# A nanobody on the helical surface of an integrase

The surface covered by this nanobody lay across neighbouring helices of a site-specific integrase from Gammaproteobacteria. Aliphatic and aromatic side chains formed a nonpolar patch there, bordered by loops carrying serine, lysine and histidine. Every structure and binding outcome below came from prediction, and nothing was measured.

The target sequence, possibly a single domain of the protein: MSKSPFIESIRNVLRTKRYSLKTEKAYLYWVRKFIYFHQKRHPAQLREAAIEQFLTHLAVEAKVSPLTQNQALCALIFMYRHVLNVELEHMQFQFAKTPK

The starting nanobody: QVQLQESGGGLVQAGGSLRLSCAASGTSFGFVVTGWYRQAPGKEREFVATIVSAGNTNYADSVKGRFTISRDNAKNTVYLQMNSLKPEDTAVYYCAVNVDVLGDWAYWGQGTQVTVSS

This is the structural model for those sequences.
Amino acid sequence: MSKSPFIESIRNVLRTKRYSLKTEKAYLYWVRKFIYFHQKRHPAQLREAAIEQFLTHLAVEAKVSPLTQNQALCALIFMYRHVLNVELEHMQFQFAKTPK
Amino acid sequence: QVQLQESGGGLVQAGGSLRLSCAASGTSFGFVVTGWYRQAPGKEREFVATIVSAGNTNYADSVKGRFTISRDNAKNTVYLQMNSLKPEDTAVYYCAVNVDVLGDWAYWGQGTQVTVSS
């Protein structure tokens, strides 16, 4: 159990919606990475541009696979939509390239 | 420094209502999770309700359906509407906030007394 009330609120929503433990671990991993990427700013203070910057970083600098980048996107959409009650507009970011 | 000030407590008859407020002041910004806890004499502090920003809420089973937590982000204030009060709700009520989104509760208020008479 995390000491962070915010992380626990996300975990609670995931469990209420009956997400698997594997998905829970993956989503919380990406939420934490996103928070650290933005120097521990609270996600409620961030919007589409912050998500776009993080996803572009994953594609260009971390060079993750498209499946990995999509997992990160899904985690962040989940957090904003279901935990923060924020409707996100269409986003534009650099897509990850398929590894050879 | 962040300071939290609770208000709205008092004496009320069973079945009555009270609305508690928790106002934050100081240099704090960026807290998202605000919670209410309560402590009756001789008992441990217990969870009452939390709110994530102005979104998802969570309640202790003992208060579900009777209490409503809400937040006004523009005023940096959180409310606890308490309806259908029972003598068992008598306690000092504390608000709390976390500042580090990945950390524990960072600041607690001084508390406001709620007394529910039968």

Residues were numbered sequentially along each chain, not by an antibody scheme.

All three binding loops of the nanobody reached the target at the start. In CDR1, V32 lay against target F6 and H42, and V33 against target P5 and F6. In CDR2, V52 also met target F6. In CDR3, V101 made a backbone hydrogen bond to target S4 and touched target F6, I35 and H42, while L102 rested on target I7, I35 and Y36. Binder N98 and W105 leaned on target P5, binder D104 lay beside target K3, and binder D100 formed a salt bridge with target K40.

Each design was made by mutating the running best, initially this nanobody, and was compared with it.

## CDR3 and the flanking loops

With L102P, predicted binding was far weaker. The leucine had covered target I7, I35 and Y36, whereas the proline design could not be placed reliably on the target. Proline has less reach than leucine and restricts the backbone, so it may have both uncovered the nonpolar patch and bent CDR3.

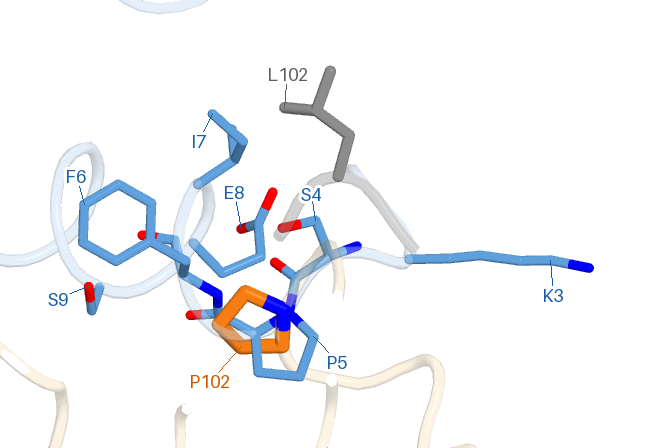
L102P is shown near target S4, P5, F6 and I7, with the old side chain in gray, the new one in orange and target residues in blue. These views use one predicted model apiece and draw its polar contacts as dashes; only those that persist from model to model count as bonds in the text.

The D104M design ranked far worse than the starting nanobody. This CDR3 aspartate had lain against target K3, and no dependable complex emerged with methionine. A negative charge near a lysine may have helped even without a salt bridge, or the aspartate may have supported the shape of the loop.

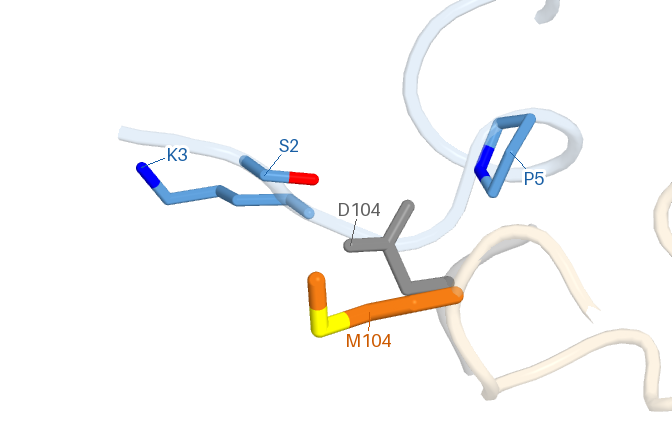
D104M is shown with target S2, K3 and P5.

G30N+W105T was expected to be a much weaker binder. G30 in CDR1 had made no consistent contact, W105 in CDR3 had rested on target P5, and the double mutant had no well-defined position. Tryptophan offers a broad face to a proline ring, which makes its loss a plausible cause, but the effects of the two mutations were not separated.

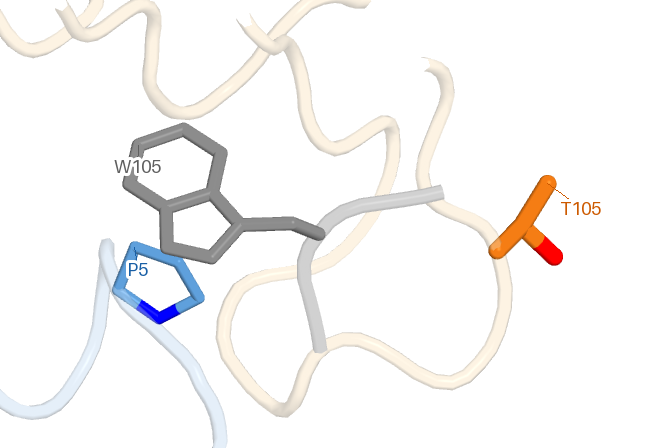
The W105T mutation appears beside target P5.

S53I, in CDR2, made predicted binding much weaker. The serine had only grazed target A44, so lost contact hardly explained why the isoleucine design found no convincing fit. A bulky, branched, nonpolar side chain may have been difficult to accommodate at this edge.

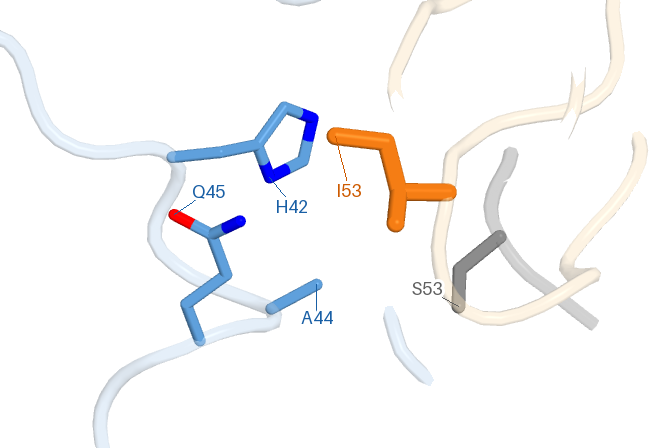
S53I is drawn with target H42, A44 and Q45.

L102N ranked far worse, and the starting nanobody remained the running best. The leucine's contacts with target I7, I35 and Y36 gave way to an uncertain arrangement. Asparagine is close to leucine in size but ends in a polar amide, which suggested that this patch needed nonpolar character as well as volume.

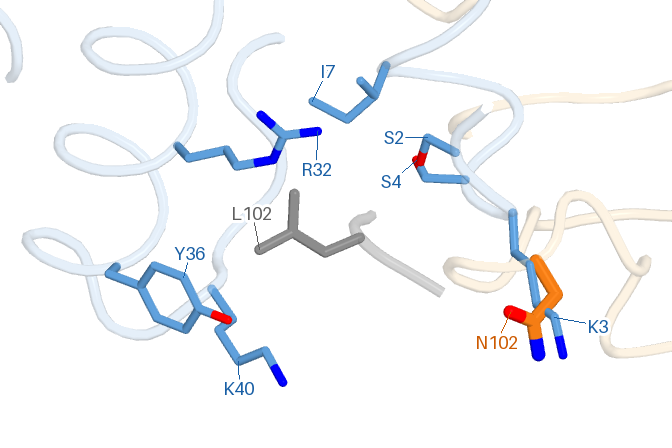
L102N is shown among target residues including I7, R32, Y36 and K40.

## Polar groups around the nonpolar patch

G30S gave far stronger predicted binding and became the running best. Where the CDR1 glycine had lacked a regular partner, serine formed a hydrogen bond with target Q45. Binder N56, over in CDR2, also gained contact with target V83. Serine adds a small hydroxyl-bearing side chain and narrows the backbone's freedom, so the gain could have come from the new bond, a steadier loop or a small shift in how the nanobody sat.

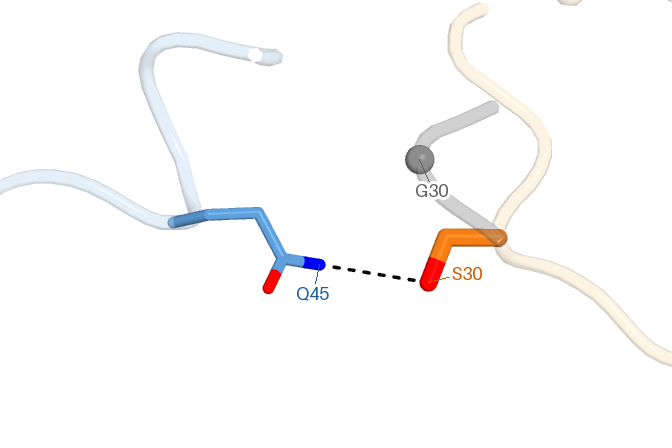
G30S appears next to target Q45.

Adding N98Q produced a design that ranked better, and G30S+N98Q was carried forward. The CDR3 asparagine had simply touched target P5. Glutamine kept that contact and added hydrogen bonds to target S4 and the backbone of target F6. The two side chains end in the same amide, so the extra methylene probably supplied the reach needed to meet polar groups at the start of the target helix.

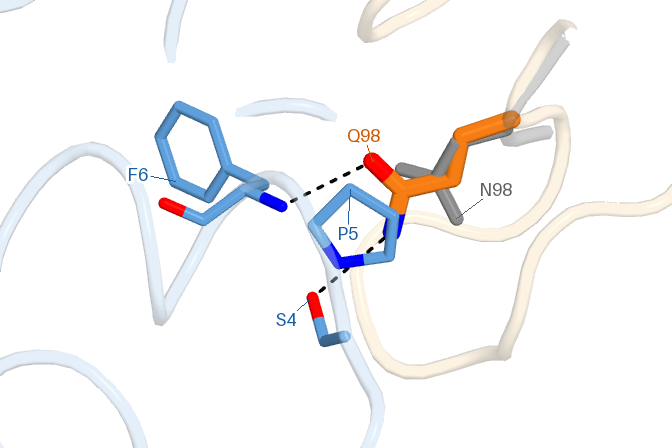
N98Q is shown with target S4, P5 and F6.

## The CDR2 edge and the CDR3 contacts

The N56W design was expected to be a far weaker binder than G30S+N98Q. In the running best, this CDR2 asparagine hydrogen-bonded to the backbone of target H82 and touched target V83. Tryptophan lay against target V13 instead. Binder V101 picked up contact with target H42, but binder V52, N58 and D104 lost their respective contacts with target F6, N12 and K3. Changes so widely spread suggested that making room for the large ring had shifted the nanobody.

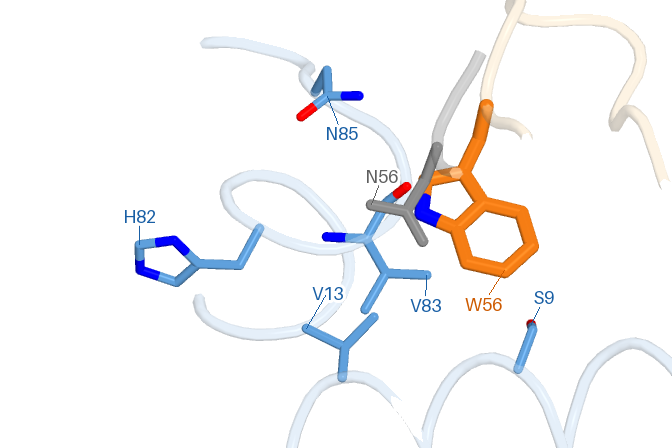
N56W is drawn with target S9, V13, H82, V83 and N85.

For N56A+L102P, predicted binding was far weaker. The mutations removed both the amide that had bonded to target H82 and the leucine that had covered target I7, I35 and Y36, and no trustworthy complex was obtained. L102P had already been very damaging alone, so this design revealed little about alanine at binder position 56.

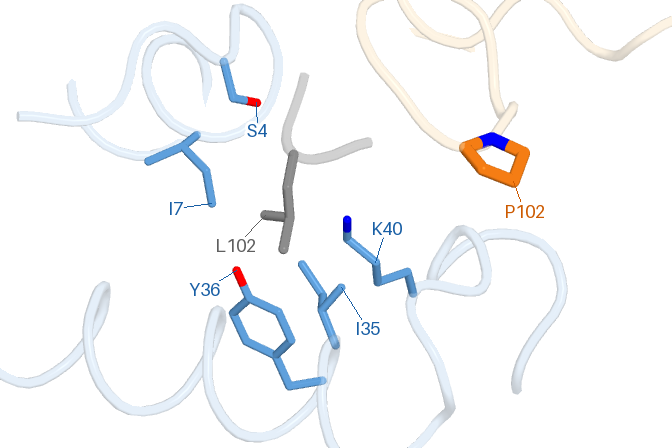
The L102P mutation is shown with target S4, I7, I35, Y36 and K40.

N58Y ranked much worse. The CDR2 asparagine had sat against target N12, and with tyrosine the nanobody's placement became doubtful. The aromatic ring may have been too large for a spot where two small polar side chains had met.

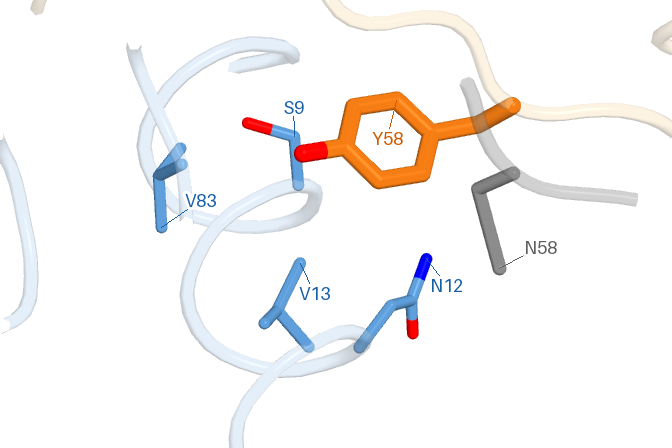
N58Y appears with target S9, N12, V13 and V83.

A much weaker binder was expected from L102Y. Tyrosine might have seemed a reasonable partner for target I7, I35 and Y36, yet no clear binding mode replaced the leucine's contacts with them. Its flat, longer side chain and polar tip probably matched the patch less well than a compact aliphatic group.

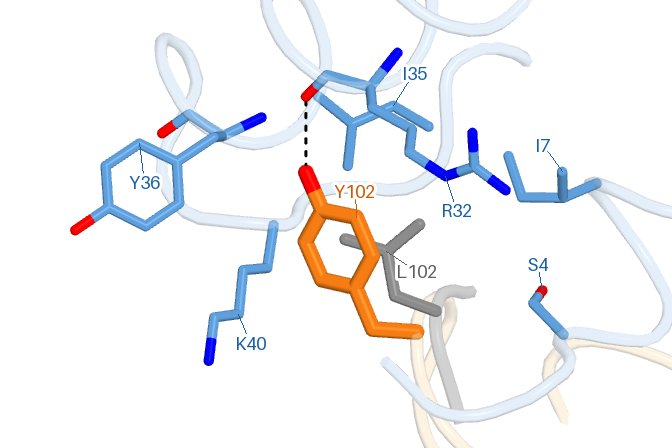
L102Y is shown near target I7, R32, I35, Y36 and K40.

Q98W sharply weakened predicted binding. Glutamine had touched target P5 and bonded to target S4 and the F6 backbone, while the tryptophan design could not be positioned with any certainty. An indole can stack on proline, but it lacks the amide's ability to both donate and accept hydrogen bonds, and it may also have crowded the helix end.

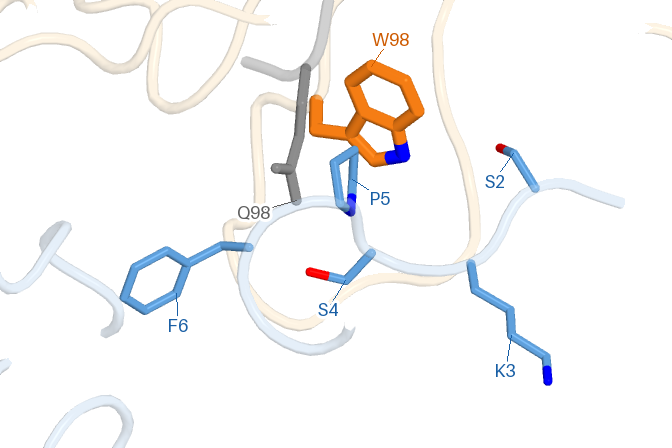
Q98W is drawn beside target S2, K3, S4, P5 and F6.

## The turns of CDR2 and CDR3

G55V ranked about the same as the running best and was not kept. The CDR2 glycine had only brushed target N85. Valine made fuller contact with it, and binder S53 gained a hydrogen bond to the backbone of target V83. These additions brought no net benefit, perhaps because a branched residue in place of glycine cost some backbone strain.

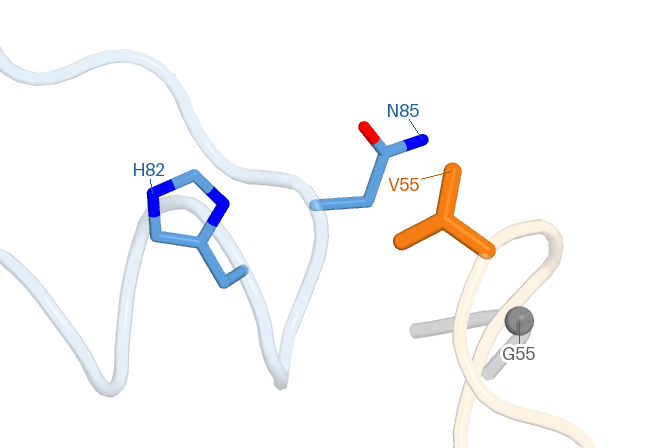
G55V is shown with target H82 and N85.

Predicted binding was essentially unchanged by G103Q, which was also left behind. The CDR3 glycine had skimmed target K3, S4 and P5, and glutamine made similarly faint contact with target S4, P5 and K40. The position apparently had room for a flexible polar side chain but offered it no firm partner.

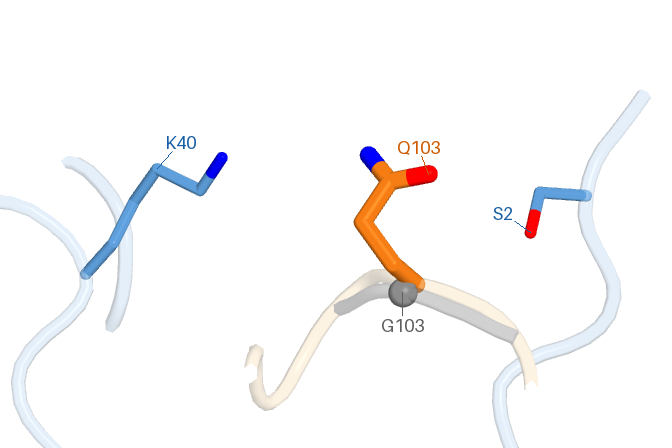
G103Q appears with target S2 and K40.

S53T+L102F ranked far worse. In the running best, binder S53 hydrogen-bonded to target H42 and binder L102 still covered target I7, I35 and Y36, but the double mutant yielded no credible complex. The earlier result with tyrosine cast suspicion on the phenylalanine ring, although this design alone could not assign the loss to either mutation.

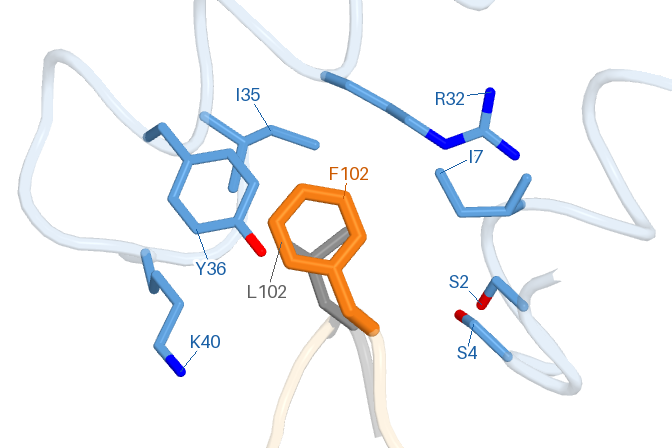
The L102F mutation is shown among target residues including I7, I35, Y36 and K40.

With G103I, the nanobody was expected to be a weaker binder. Isoleucine made the same marginal contacts as glycine, with target K3, S4 and P5, so the contacts did not explain the decline. Because glutamine had been tolerated, branching close to the backbone was a likelier problem than the mere presence of a side chain.

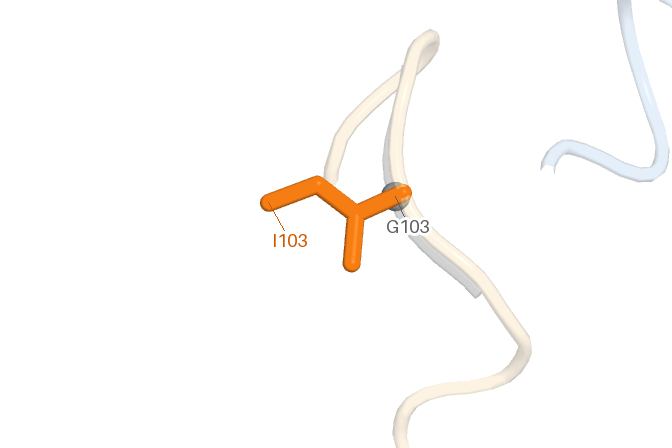
G103I is shown with no target residue near enough to be drawn.

S53G left predicted binding about level, so G30S+N98Q remained the running best. The serine's hydrogen bond to target H42 disappeared, and glycine made no lasting contact in its place. That bond probably contributed little, as often happens when the same groups can bond to water instead.

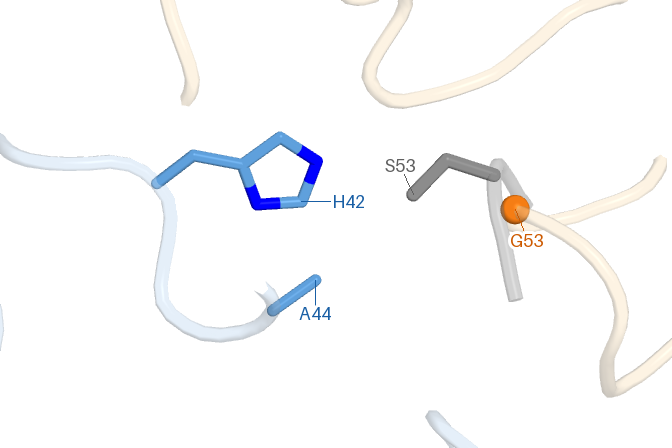
S53G is drawn with target H42 and A44.

## CDR2 and the target's C-terminal side

S53T+G55R strengthened predicted binding, and both mutations joined the running best. Threonine exchanged the serine's bond to target H42 for contact with target L84 and a hydrogen bond to target N85, roles that suit a side chain with both a methyl and a hydroxyl. Arginine lay along target N85, which glycine had scarcely reached, and bonded to its backbone. Binder N56 traded its packing against target V83 for a hydrogen bond to that residue's backbone, and binder N58 lost contact with target N12.

CDR2 thus appeared to have settled against the end of a target helix and the loop following it. Neither mutation was tried alone, so the credit belonged to the pair. Threonine's acceptability here also added to the suspicion that L102F had caused the loss in S53T+L102F.

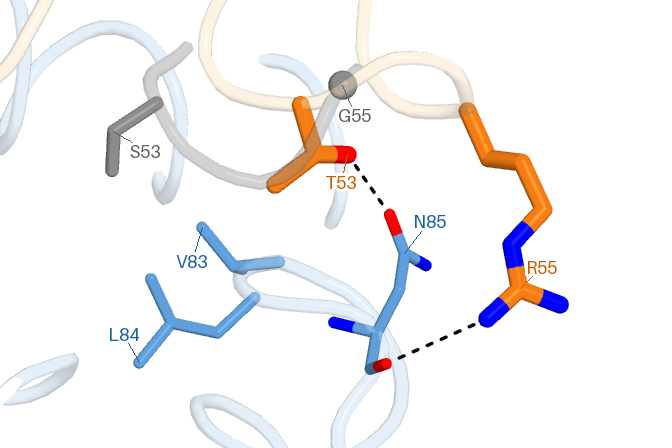
S53T+G55R is shown with target V83, L84 and N85.

N56H ranked worse than this new running best and was dropped. Histidine touched target V13 and V83 but lacked the asparagine's hydrogen bond to the V83 backbone, and binder R55 lost its bond to the backbone of target N85. As with tryptophan at this position, a ring seemed to gain contact with target V13 at the expense of neighbouring interactions.

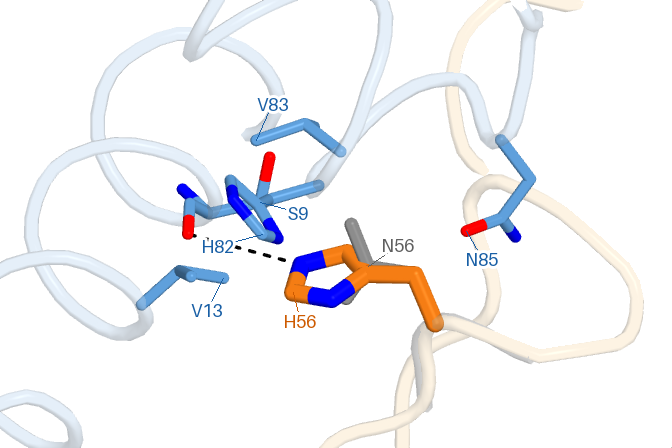
N56H appears with target S9, V13, H82, V83 and N85.

## The interface as a whole

The best design overall was G30S+S53T+G55R+N98Q. Its predicted binding was far stronger than that of the starting nanobody, and its interface was modelled with confidence.

Its sequence: QVQLQESGGGLVQAGGSLRLSCAASGTSFSFVVTGWYRQAPGKEREFVATIVTARNTNYADSVKGRFTISRDNAKNTVYLQMNSLKPEDTAVYYCAVQVDVLGDWAYWGQGTQVTVSS

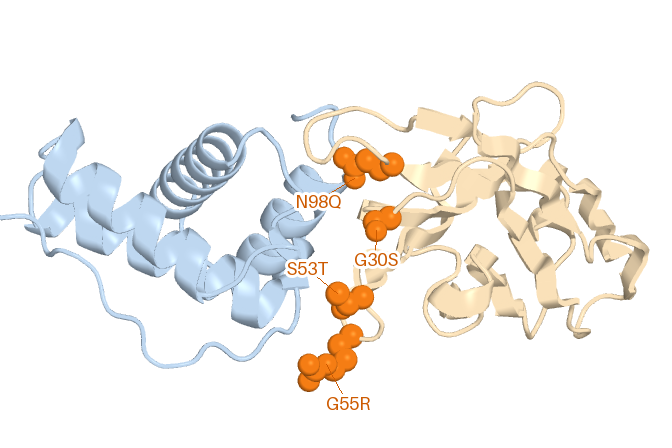
The whole final complex is shown with the target in pale blue, the binder in pale orange and the side chains that differ from the start as orange spheres.

At the centre of this site, the predictions favored compact aliphatic side chains. Binder V32, V33, V52 and V101 surrounded target F6, although none of them was mutated to test its importance. Binder L102 covered target I7, I35, Y36 and K40, and every design that replaced it ranked far worse. Nearby, the best design retained the untested salt bridge from binder D100 to target K40, along with binder D104 against target K3 and binder W105 against target P5.

Around that centre, the predictions favored polar side chains able to reach hydrogen-bond partners, often on the target backbone. Glutamine at binder position 98 suited target S4 and F6. In CDR2, the T53 and R55 pair, together with N56, suited the target stretch from V83 to N85. Serine at binder position 30 brought a large gain, though its bond to target Q45 was not among the final contacts, leaving its lasting role uncertain.

The changes to avoid, by these predictions, were proline, asparagine or an aromatic ring at binder position 102, the ring-bearing replacements tried at 56, 58 and 98, isoleucine at 53 or 103, and methionine at 104. The favored binder kept its leucine and valines on the nonpolar patch and met the rim with well-placed hydrogen bonds, without adding bulky rings.